# Side-chain replacements in a nanobody against a DUF4160 protein

The target was a DUF4160 domain-containing protein.

Target sequence: MPKIFEYLGIVIFFYSNEHEPIHVHAKKGEFQSKAEFGIRNGEITEIKIKNISGASPLKGKELKNFEIFLEKYAEKIVEKWVNYFVYHKDVEFEKITKKLK

Starting nanobody: EVQLVESGGGLVQTGGSLRLSCTASGSILSFFPLGWYRQVPGTQYELVAGIIFKTKKNYEDSVKGRFTISRDNAKNTLYLQMNSLKPEDTGMYYCAGAVDGLSSLSWGQGTQVTVSS

Modelled complex:
């Protein structure tokens, strides 16, 4: 399960690809959420943050930081997903140290 | 059920060119990602070239600079321009894509490319 990004201590990684929409997991400490990406006509049209059964979700500042990261990095996340799951290529881990706005 | 159909394969000599075409029974835009794959007999499929979103193109290293993927939305067609062909490019070429961002690909029937010495 490769890590693909880290932003403000939130680790973003791939988990499972079987029969699920394009998605990533985000974890900080014991808290974890996932984001699902809706694709229509070759474009990202929707990003939904969802709870993971058995895990406490990101909330407060951490949720806000994750939302900002998703807004800015959605296409790069999906590109890494396609490279890893569809093209069977290794993906690079990137640590984002700049606070996004 | 949306189908993909390839054409344009054939026999060419080393250094030659071919242009492959792929059409869809529905909109070619409904596939994400969309790309060309090849299989040398007895091997797994390998990505040759792919399009992610409108403008991001990925190429297998051995074809970079020789092959060009493009998509013409008005003609509902994906293309692969293959130049400077080598015998190692010989194989069955498939158009494939995932519908609605699923990870499983829908595949065409393939078109044979044979490059002679």
């Amino acid at each position: 399960m490769p890590k693909i990004f880290e932003y403000l201590g939130i680790v973003i990684f791939f988990y499972s690809n079987e029969h699920e929409p394009i998605h990533v997991h985000a974890k900080k400490g014991e808290f974890q959420s996932k984001a699902e990406f809706g694709i229509r006509n070759g474009e990202i049209t929707e990003i939904k943050i969802k709870n993971i059964s058995g895990a406490s979700p990101l909330k407060g500042k951490e949720l806000k930081n994750f939302e900002i990261f998703l807004e800015k990095y959605a296409e790069k996340i999906v590109e890494k997903w396609v490279n890893y799951f569809v093209y069977h290529k290794d993906v690079e881990f990137e640590k984002i140290t700049k606070k996004l706005k | 059920e949306v189908q993909l159909v390839e054409s344009g394969g054939g026999l060419v000599q080393t250094g030659g060119s071919l242009r492959l075409s792929c059409t869809a029974s529905g909109s070619i835009l409904s596939f994400f990602p969309l790309g060309w794959y090849r299989q040398v007999p007895g091997t797994q499929y390998e990505l040759v070239a792919g399009i992610i979103f409108k403008t991001k193109k990925n190429y297998e290293d051995s074809v970079k600079g020789r092959f060009t993927i493009s998509r013409d939305n008005a003609k509902n067609t994906l293309y692969l321009q293959m130049n400077s062909l080598k015998p190692e490019d010989t194989g069955m070429y498939y158009c494939a894509g995932a519908v609605d961002g699923l990870s499983s690909l829908s595949w065409g029937q393939g078109t044979q490319v044979t490059v002679s010495s």

Every effect on binding described here, like every structure, came from computation rather than measurement.

## CDR1, CDR3 and the target's nonpolar surface

The first variant combined S30→N and K57→T in the binder (numbered sequentially, not by an antibody scheme). Neither original residue touched the target consistently. Predicted binding was essentially unchanged, so the starting design remained the parent, the design on which the next variant was built. The new side chains also made no lasting contact, which probably explained the tolerance.

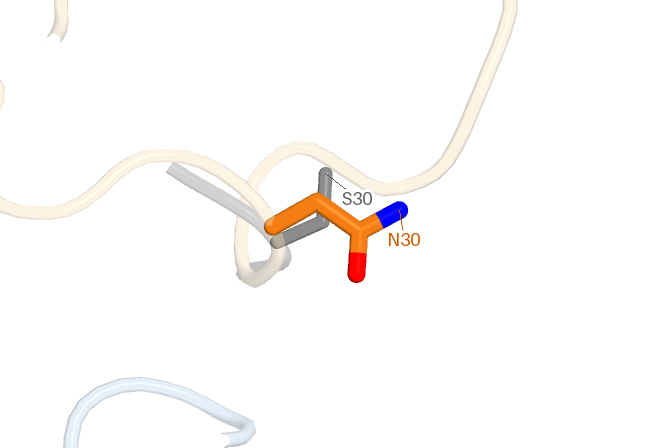
S30→N, with no target residue near enough to draw; close-ups show old side chains in gray, new ones in orange and target residues in blue. Here and below, any dashes link polar atoms that lie close in one sampled model; the text follows the consensus of the predictions, so the two can differ.

Next came F32→L and P33→S in CDR1. F32 had rested against target I22, I39, G42, V78 and V82, and P33 against V82, V86 and Y87. The pair was predicted to improve binding and became the parent. L32 kept target I39, V78 and V82, while S33 kept Y87. Elsewhere, binder K54, A98 and D100 gained contacts with target N41, V86 and I39, respectively, though binder N58 left Y87. A smaller hydrophobe and a freer backbone may have let the loops settle closer.

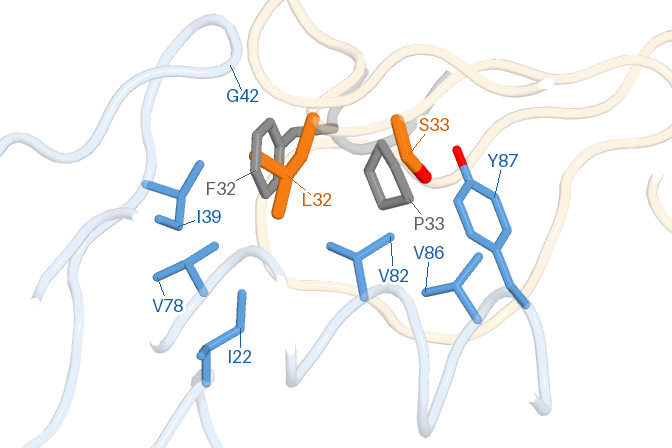
F32→L and P33→S among target I22, I39, V78, V82, V86 and Y87.

L29→S was paired with S103→T. The backbone of L29 had hydrogen-bonded to that of target G42, and S103 in CDR3 lay against target W81 and F85. Binding was predicted to stay about the same, and the parent was kept. Both positions retained these contacts, although binder L105 lost target V86. A backbone bond needs no particular side chain, and threonine resembles serine, which may explain the result.

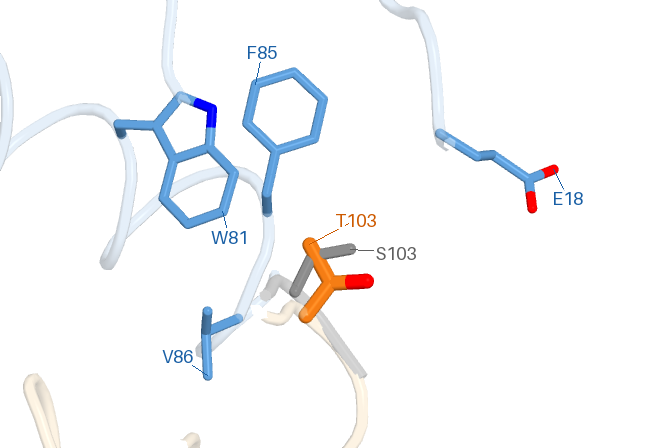
S103→T beside target W81, F85 and V86.

Another variant carried L34→W, D100→P and G101→P. The L34 backbone had hydrogen-bonded to target Y87. D100 had contacted target I39 and R40 and bonded to the backbone of N41 and G42, while G101 grazed target I22, I39 and W81. These replacements were predicted to impair binding and were dropped. W34 lost its bond, P100 met target I22 and I39 without hydrogen bonds, and P101 touched target E20. New bonds from binder S33 and N58 apparently did not compensate; proline's side chain cannot accept hydrogen bonds as aspartate's can.

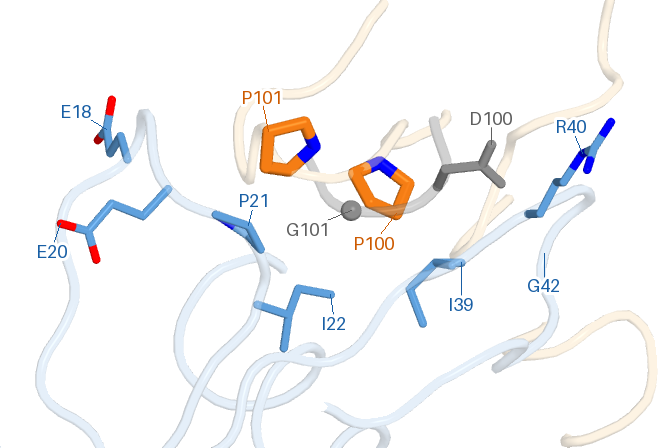
D100→P and G101→P near target E20, I22, I39, R40 and G42.

## CDR2 and its neighbors along the target helix

S33→A, I52→L and L105→A altered all three loops. S33 had touched target Y87, I52 had lain against E79, V82 and Y87, and L105 against V86. The combination was predicted to impair binding, so the parent stood. A33 shifted to target V82, L52 kept only E79 and V82, and A105 had no stable partner. Binder D100 also lost its hydrogen bonds. Poorer packing around target V86 and Y87 was one plausible cause.

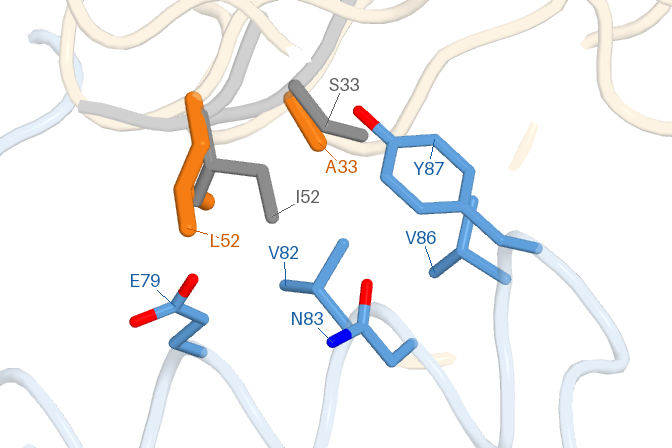
I52→L and S33→A with target E79, V82, V86 and Y87.

I52→K and K56→T came with D100→W. I52 had contacted target E79, V82 and Y87, K56 had formed a salt bridge with target E75 and leaned on E79, and D100 had held the target's I39–G42 segment. This variant was predicted to impair binding severely and was discarded. It could not be placed reliably on the target, so its contacts were unknown. A charge among nonpolar neighbors, or a bulky ring replacing a hydrogen-bonding carboxylate, could have been responsible.

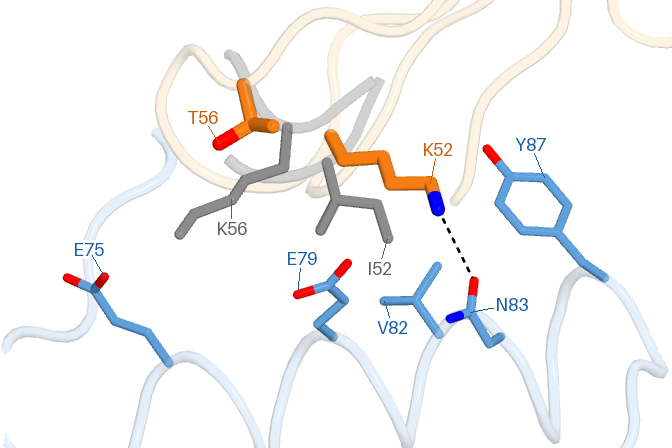
I52→K and K56→T with target E75, E79, V82 and Y87.

S30→N returned alongside K56→I. In this parent S30 only brushed target N41 and G42, while K56 engaged E75 and E79. The prediction hardly moved, and the parent stayed. N30 remained peripheral, I56 kept target E79 without the salt bridge, and binder D100 added packing against target N41. That salt bridge therefore seemed dispensable, as ion pairs exposed to water often are.

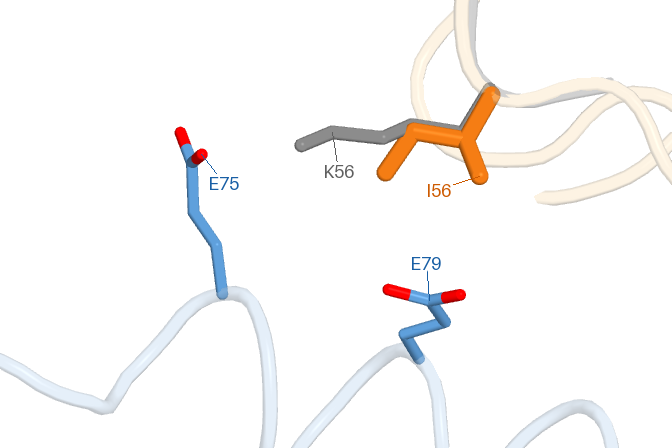
K56→I beside target E75 and E79.

L32→N and G101→L were tried together. L32 had nestled against target I39, V78 and V82, and G101 had skimmed I22, I39 and W81. They were predicted to impair binding greatly and were not kept. No dependable model of the complex emerged. An amide probably suited the nonpolar patch poorly, and leucine may have crowded a spot that glycine fitted, but the two effects could not be separated.

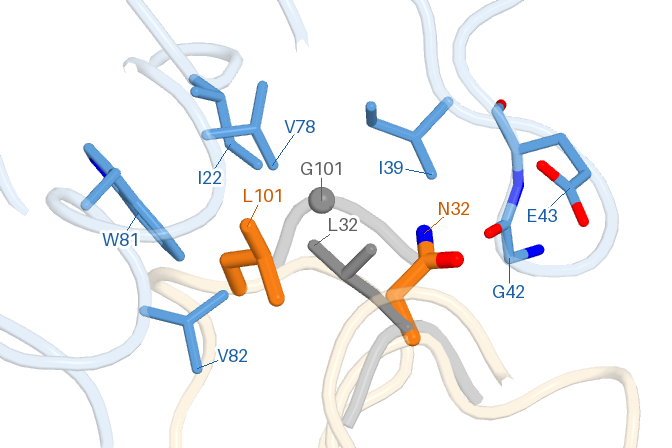
G101→L and L32→N, superimposed on the parent's pose, with target I22, I39, V78, W81 and V82.

The next replacements were L32→I, K54→S and L105→N. L32 had occupied that same nonpolar patch, K54 had bonded to the target's N41 backbone and paired with E43, and L105 had touched target V86. Together they were predicted to impair binding, leaving the parent in place. I32 reached target I39, G42 and V78 but not V82, while S54 and N105 made no persistent contact. Binder D100 again lost its hydrogen bonds, so a looser hold on the target's N41 loop may have contributed.

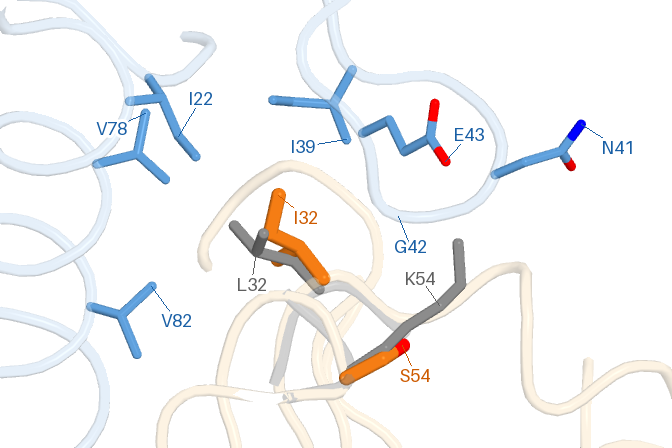
L32→I and K54→S with target I39, N41, G42, E43, V78 and V82.

Within CDR2, I51→V accompanied F53→V. The I51 backbone had hydrogen-bonded to target Y87, and the F53 ring had covered target I44, E75 and V78. Shortening both side chains was predicted to impair binding sharply, and the variant was set aside. Its position on the target was too uncertain to assign contacts. Valine may have been too short to span the surface beneath the ring, though a cost at position 51 remained possible.

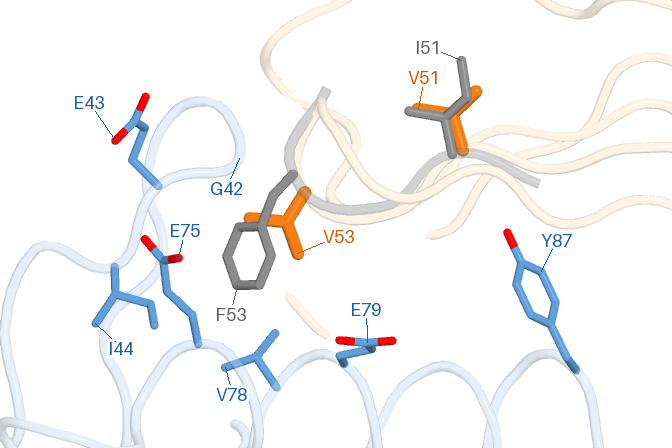
F53→V and I51→V with target I44, E75, V78 and Y87.

## Backbone contacts at target G42 and Y87

L29→Q, L34→W and D100→V each replaced a hydrogen-bonding residue. L29 and L34 had used their backbones to reach target G42 and Y87, respectively, and D100 had bonded to target N41 and G42. The set was predicted to impair binding heavily and was abandoned. It yielded no trustworthy bound arrangement. Valine could not supply aspartate's side-chain bonds, and tryptophan at 34, a position usually buried in nanobodies, may have distorted CDR1.

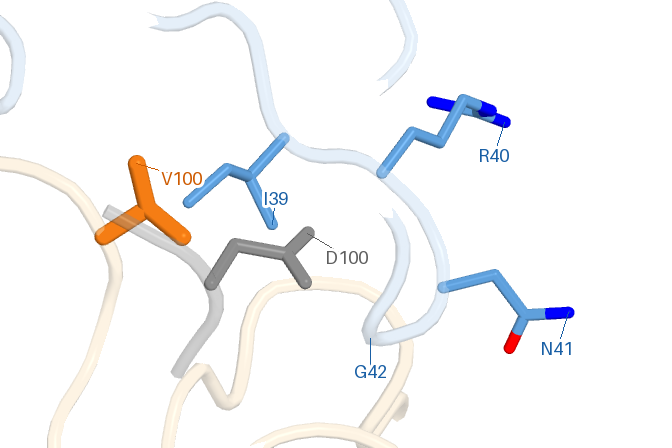
D100→V beside target I39, R40, N41 and G42.

L34→M was then combined with I52→L. Both old residues had engaged target Y87, L34 through its backbone and I52 through packing that extended to E79 and V82. The pair was predicted to impair binding by a wide margin, and the parent was retained. M34 merely grazed target Y87, and L52 kept only E79 and V82. Both variants containing L52 thus lost its tyrosine contact, suggesting, without isolating the effect, that isoleucine's branching fitted better.

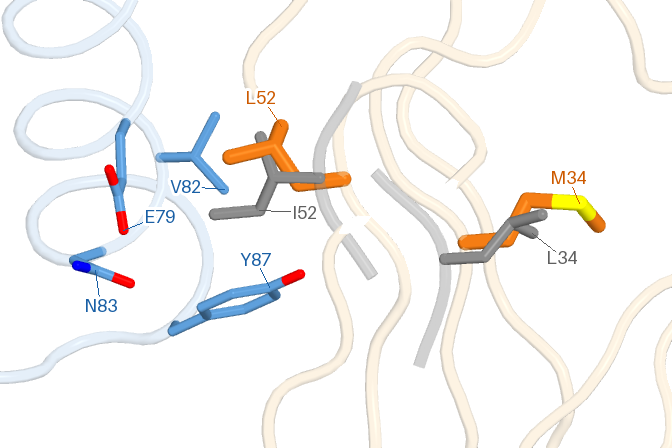
I52→L and L34→M with target E79, V82, N83 and Y87.

F31→Q and I51→M followed. F31 had only a glancing contact with target G42, and I51 had its backbone bond to target Y87. This variant was predicted to impair binding strongly and went no further. Both contacts survived, although binder L29 lost its bond to G42. The contacts did not explain so large a loss; either original side chain may have supported the binder's own loops.

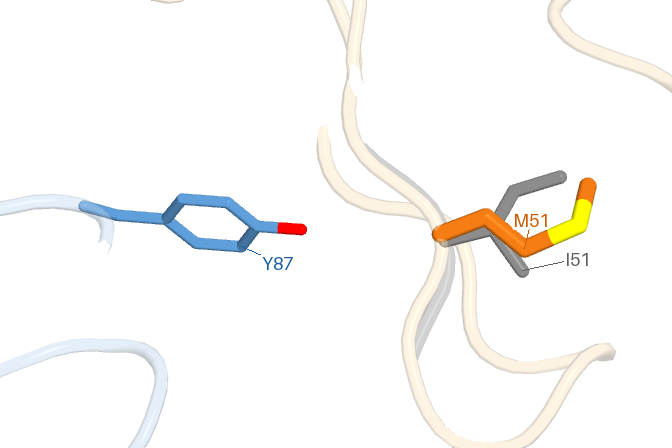
I51→M next to target Y87.

## The target surface from W81 to K89

S30→Q and L102→I changed residues at the rim, where S30 lightly touched target N41 and G42, and L102 brushed W81 and V86. No appreciable change in binding was predicted, so neither was adopted. Q30 kept the same faint contacts, and I102 grazed only W81. Both positions probably contributed too little for these modest replacements to matter.

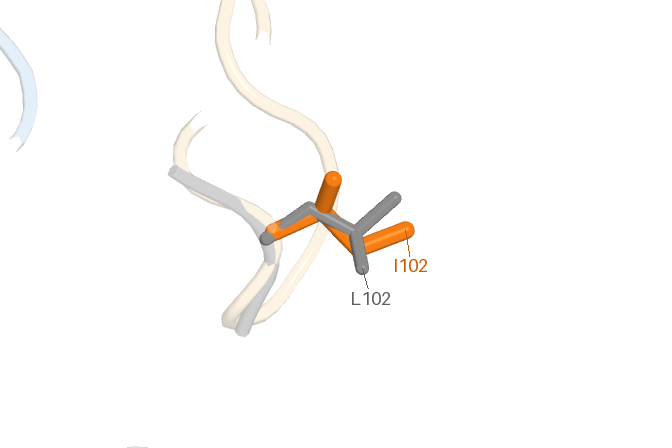
L102→I, with no target residue close enough to appear.

F53→L was joined by S103→W. F53 had lain across target I44, E75 and V78, and S103 against W81 and F85. The variant was predicted to impair binding and did not replace the parent. W103 reached target N17, E18, E20 and W81 and hydrogen-bonded to the E20 backbone. However, L53 lost target I44, and binder L32 lost I39. The added contacts may have been worth less than the nonpolar packing surrendered.

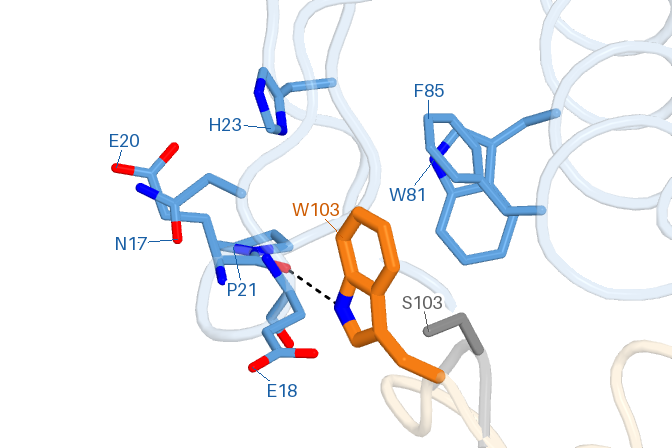
S103→W among target N17, E18, E20, W81 and F85.

L34→M appeared again, now with N58→T. L34 had its backbone bond to target Y87, while N58 scarcely reached target N83 and K89. This combination was predicted to improve binding and became the parent. M34 preserved the bond, and T58 settled against target Y87 and hydrogen-bonded to K89. Binder L102 gained target W81, although L29 lost its bond to G42 and D100 lost its R40 contact and N41 bond. Threonine's methyl and hydroxyl groups plausibly suited a ring beside a lysine, but neither replacement was tested alone.

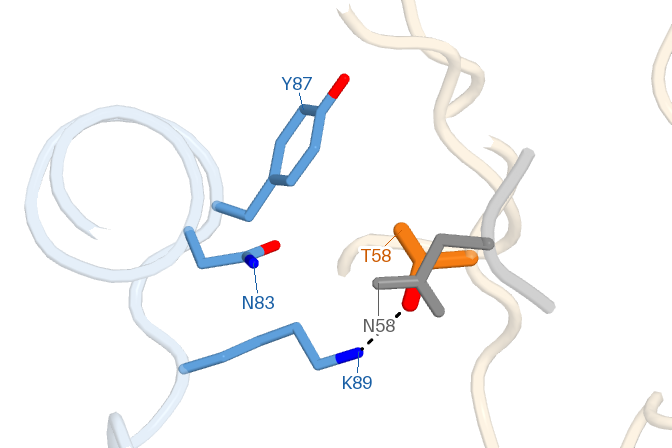
N58→T with target N83, Y87 and K89.

L29→S and S103→T were revisited together with L105→Q. In the new parent, L29 just brushed target N41 and G42, S103 had no consistent partner, and L105 grazed target V86. The three were predicted to improve binding and were carried forward. S29 stayed marginal, T103 rested on target W81, and Q105 on V86. Binder D100 contacted target R40 again and bonded to N41 and G42, while binder Y37 lost a bond to V86 and L102 left W81. The earlier neutrality of the first two replacements hinted at a role for Q105, whose methylenes could meet valine, but the parent had also changed.

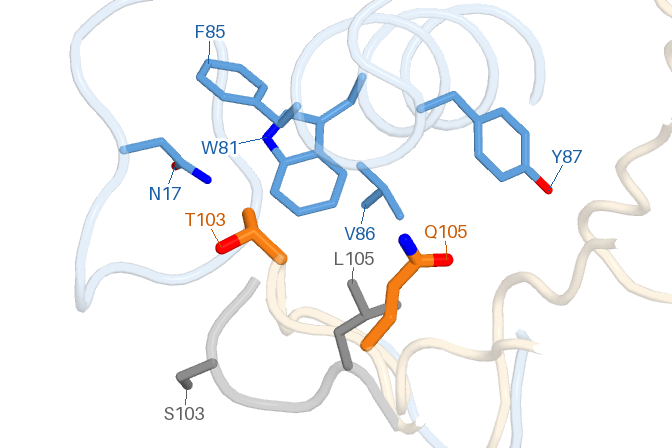
S103→T and L105→Q, with the parent superimposed on the new pose, beside target W81, F85, V86 and Y87.

## The whole interface

That variant was the best design overall, predicted to bind far better than the start. It carried L29→S, F32→L, P33→S, L34→M, N58→T, S103→T and L105→Q.

Final nanobody: EVQLVESGGGLVQTGGSLRLSCTASGSISSFLSMGWYRQVPGTQYELVAGIIFKTKKTYEDSVKGRFTISRDNAKNTLYLQMNSLKPEDTGMYYCAGAVDGLTSQSWGQGTQVTVSS

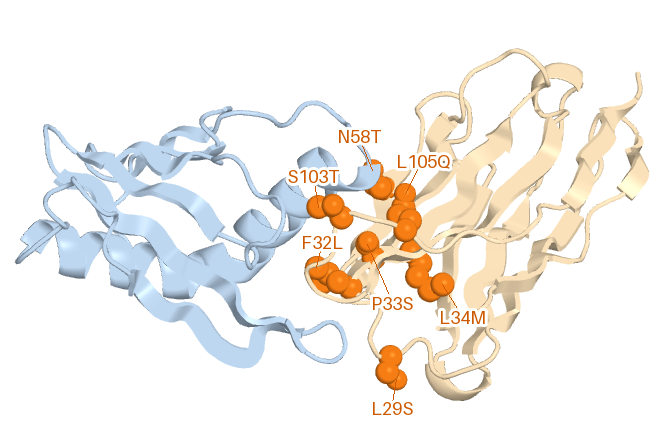
The final complex, with the target in pale blue, the binder in pale orange and side chains that differ from the start as orange spheres.

The predictions favored a nonpolar center, with binder L32 against target I39, V78 and V82, I52 against V82 and Y87, and aromatic F53 across I44 and V78. Around it they favored polar anchors: binder D100 and K54 at the target's N41–E43 segment, the backbones of M34 and I51 at target Y87, and T58 at target K89. Binder L47, A98, T103 and Q105 completed the packing on target W81, V86 and Y87. Binder positions 30 and 57 tolerated other polar residues, and position 56 did not need its charge.

Because replacements always came in groups, the cautions for single positions remained inferences. The predictions disfavored variants that put polar or charged side chains at binder 32 or 52, swapped leucine and isoleucine there, shrank F53, replaced F31, I51, D100 or G101, or placed tryptophan at 34. They favored keeping the fitted center and its hydrogen bonds intact while adding modest contacts at the edge.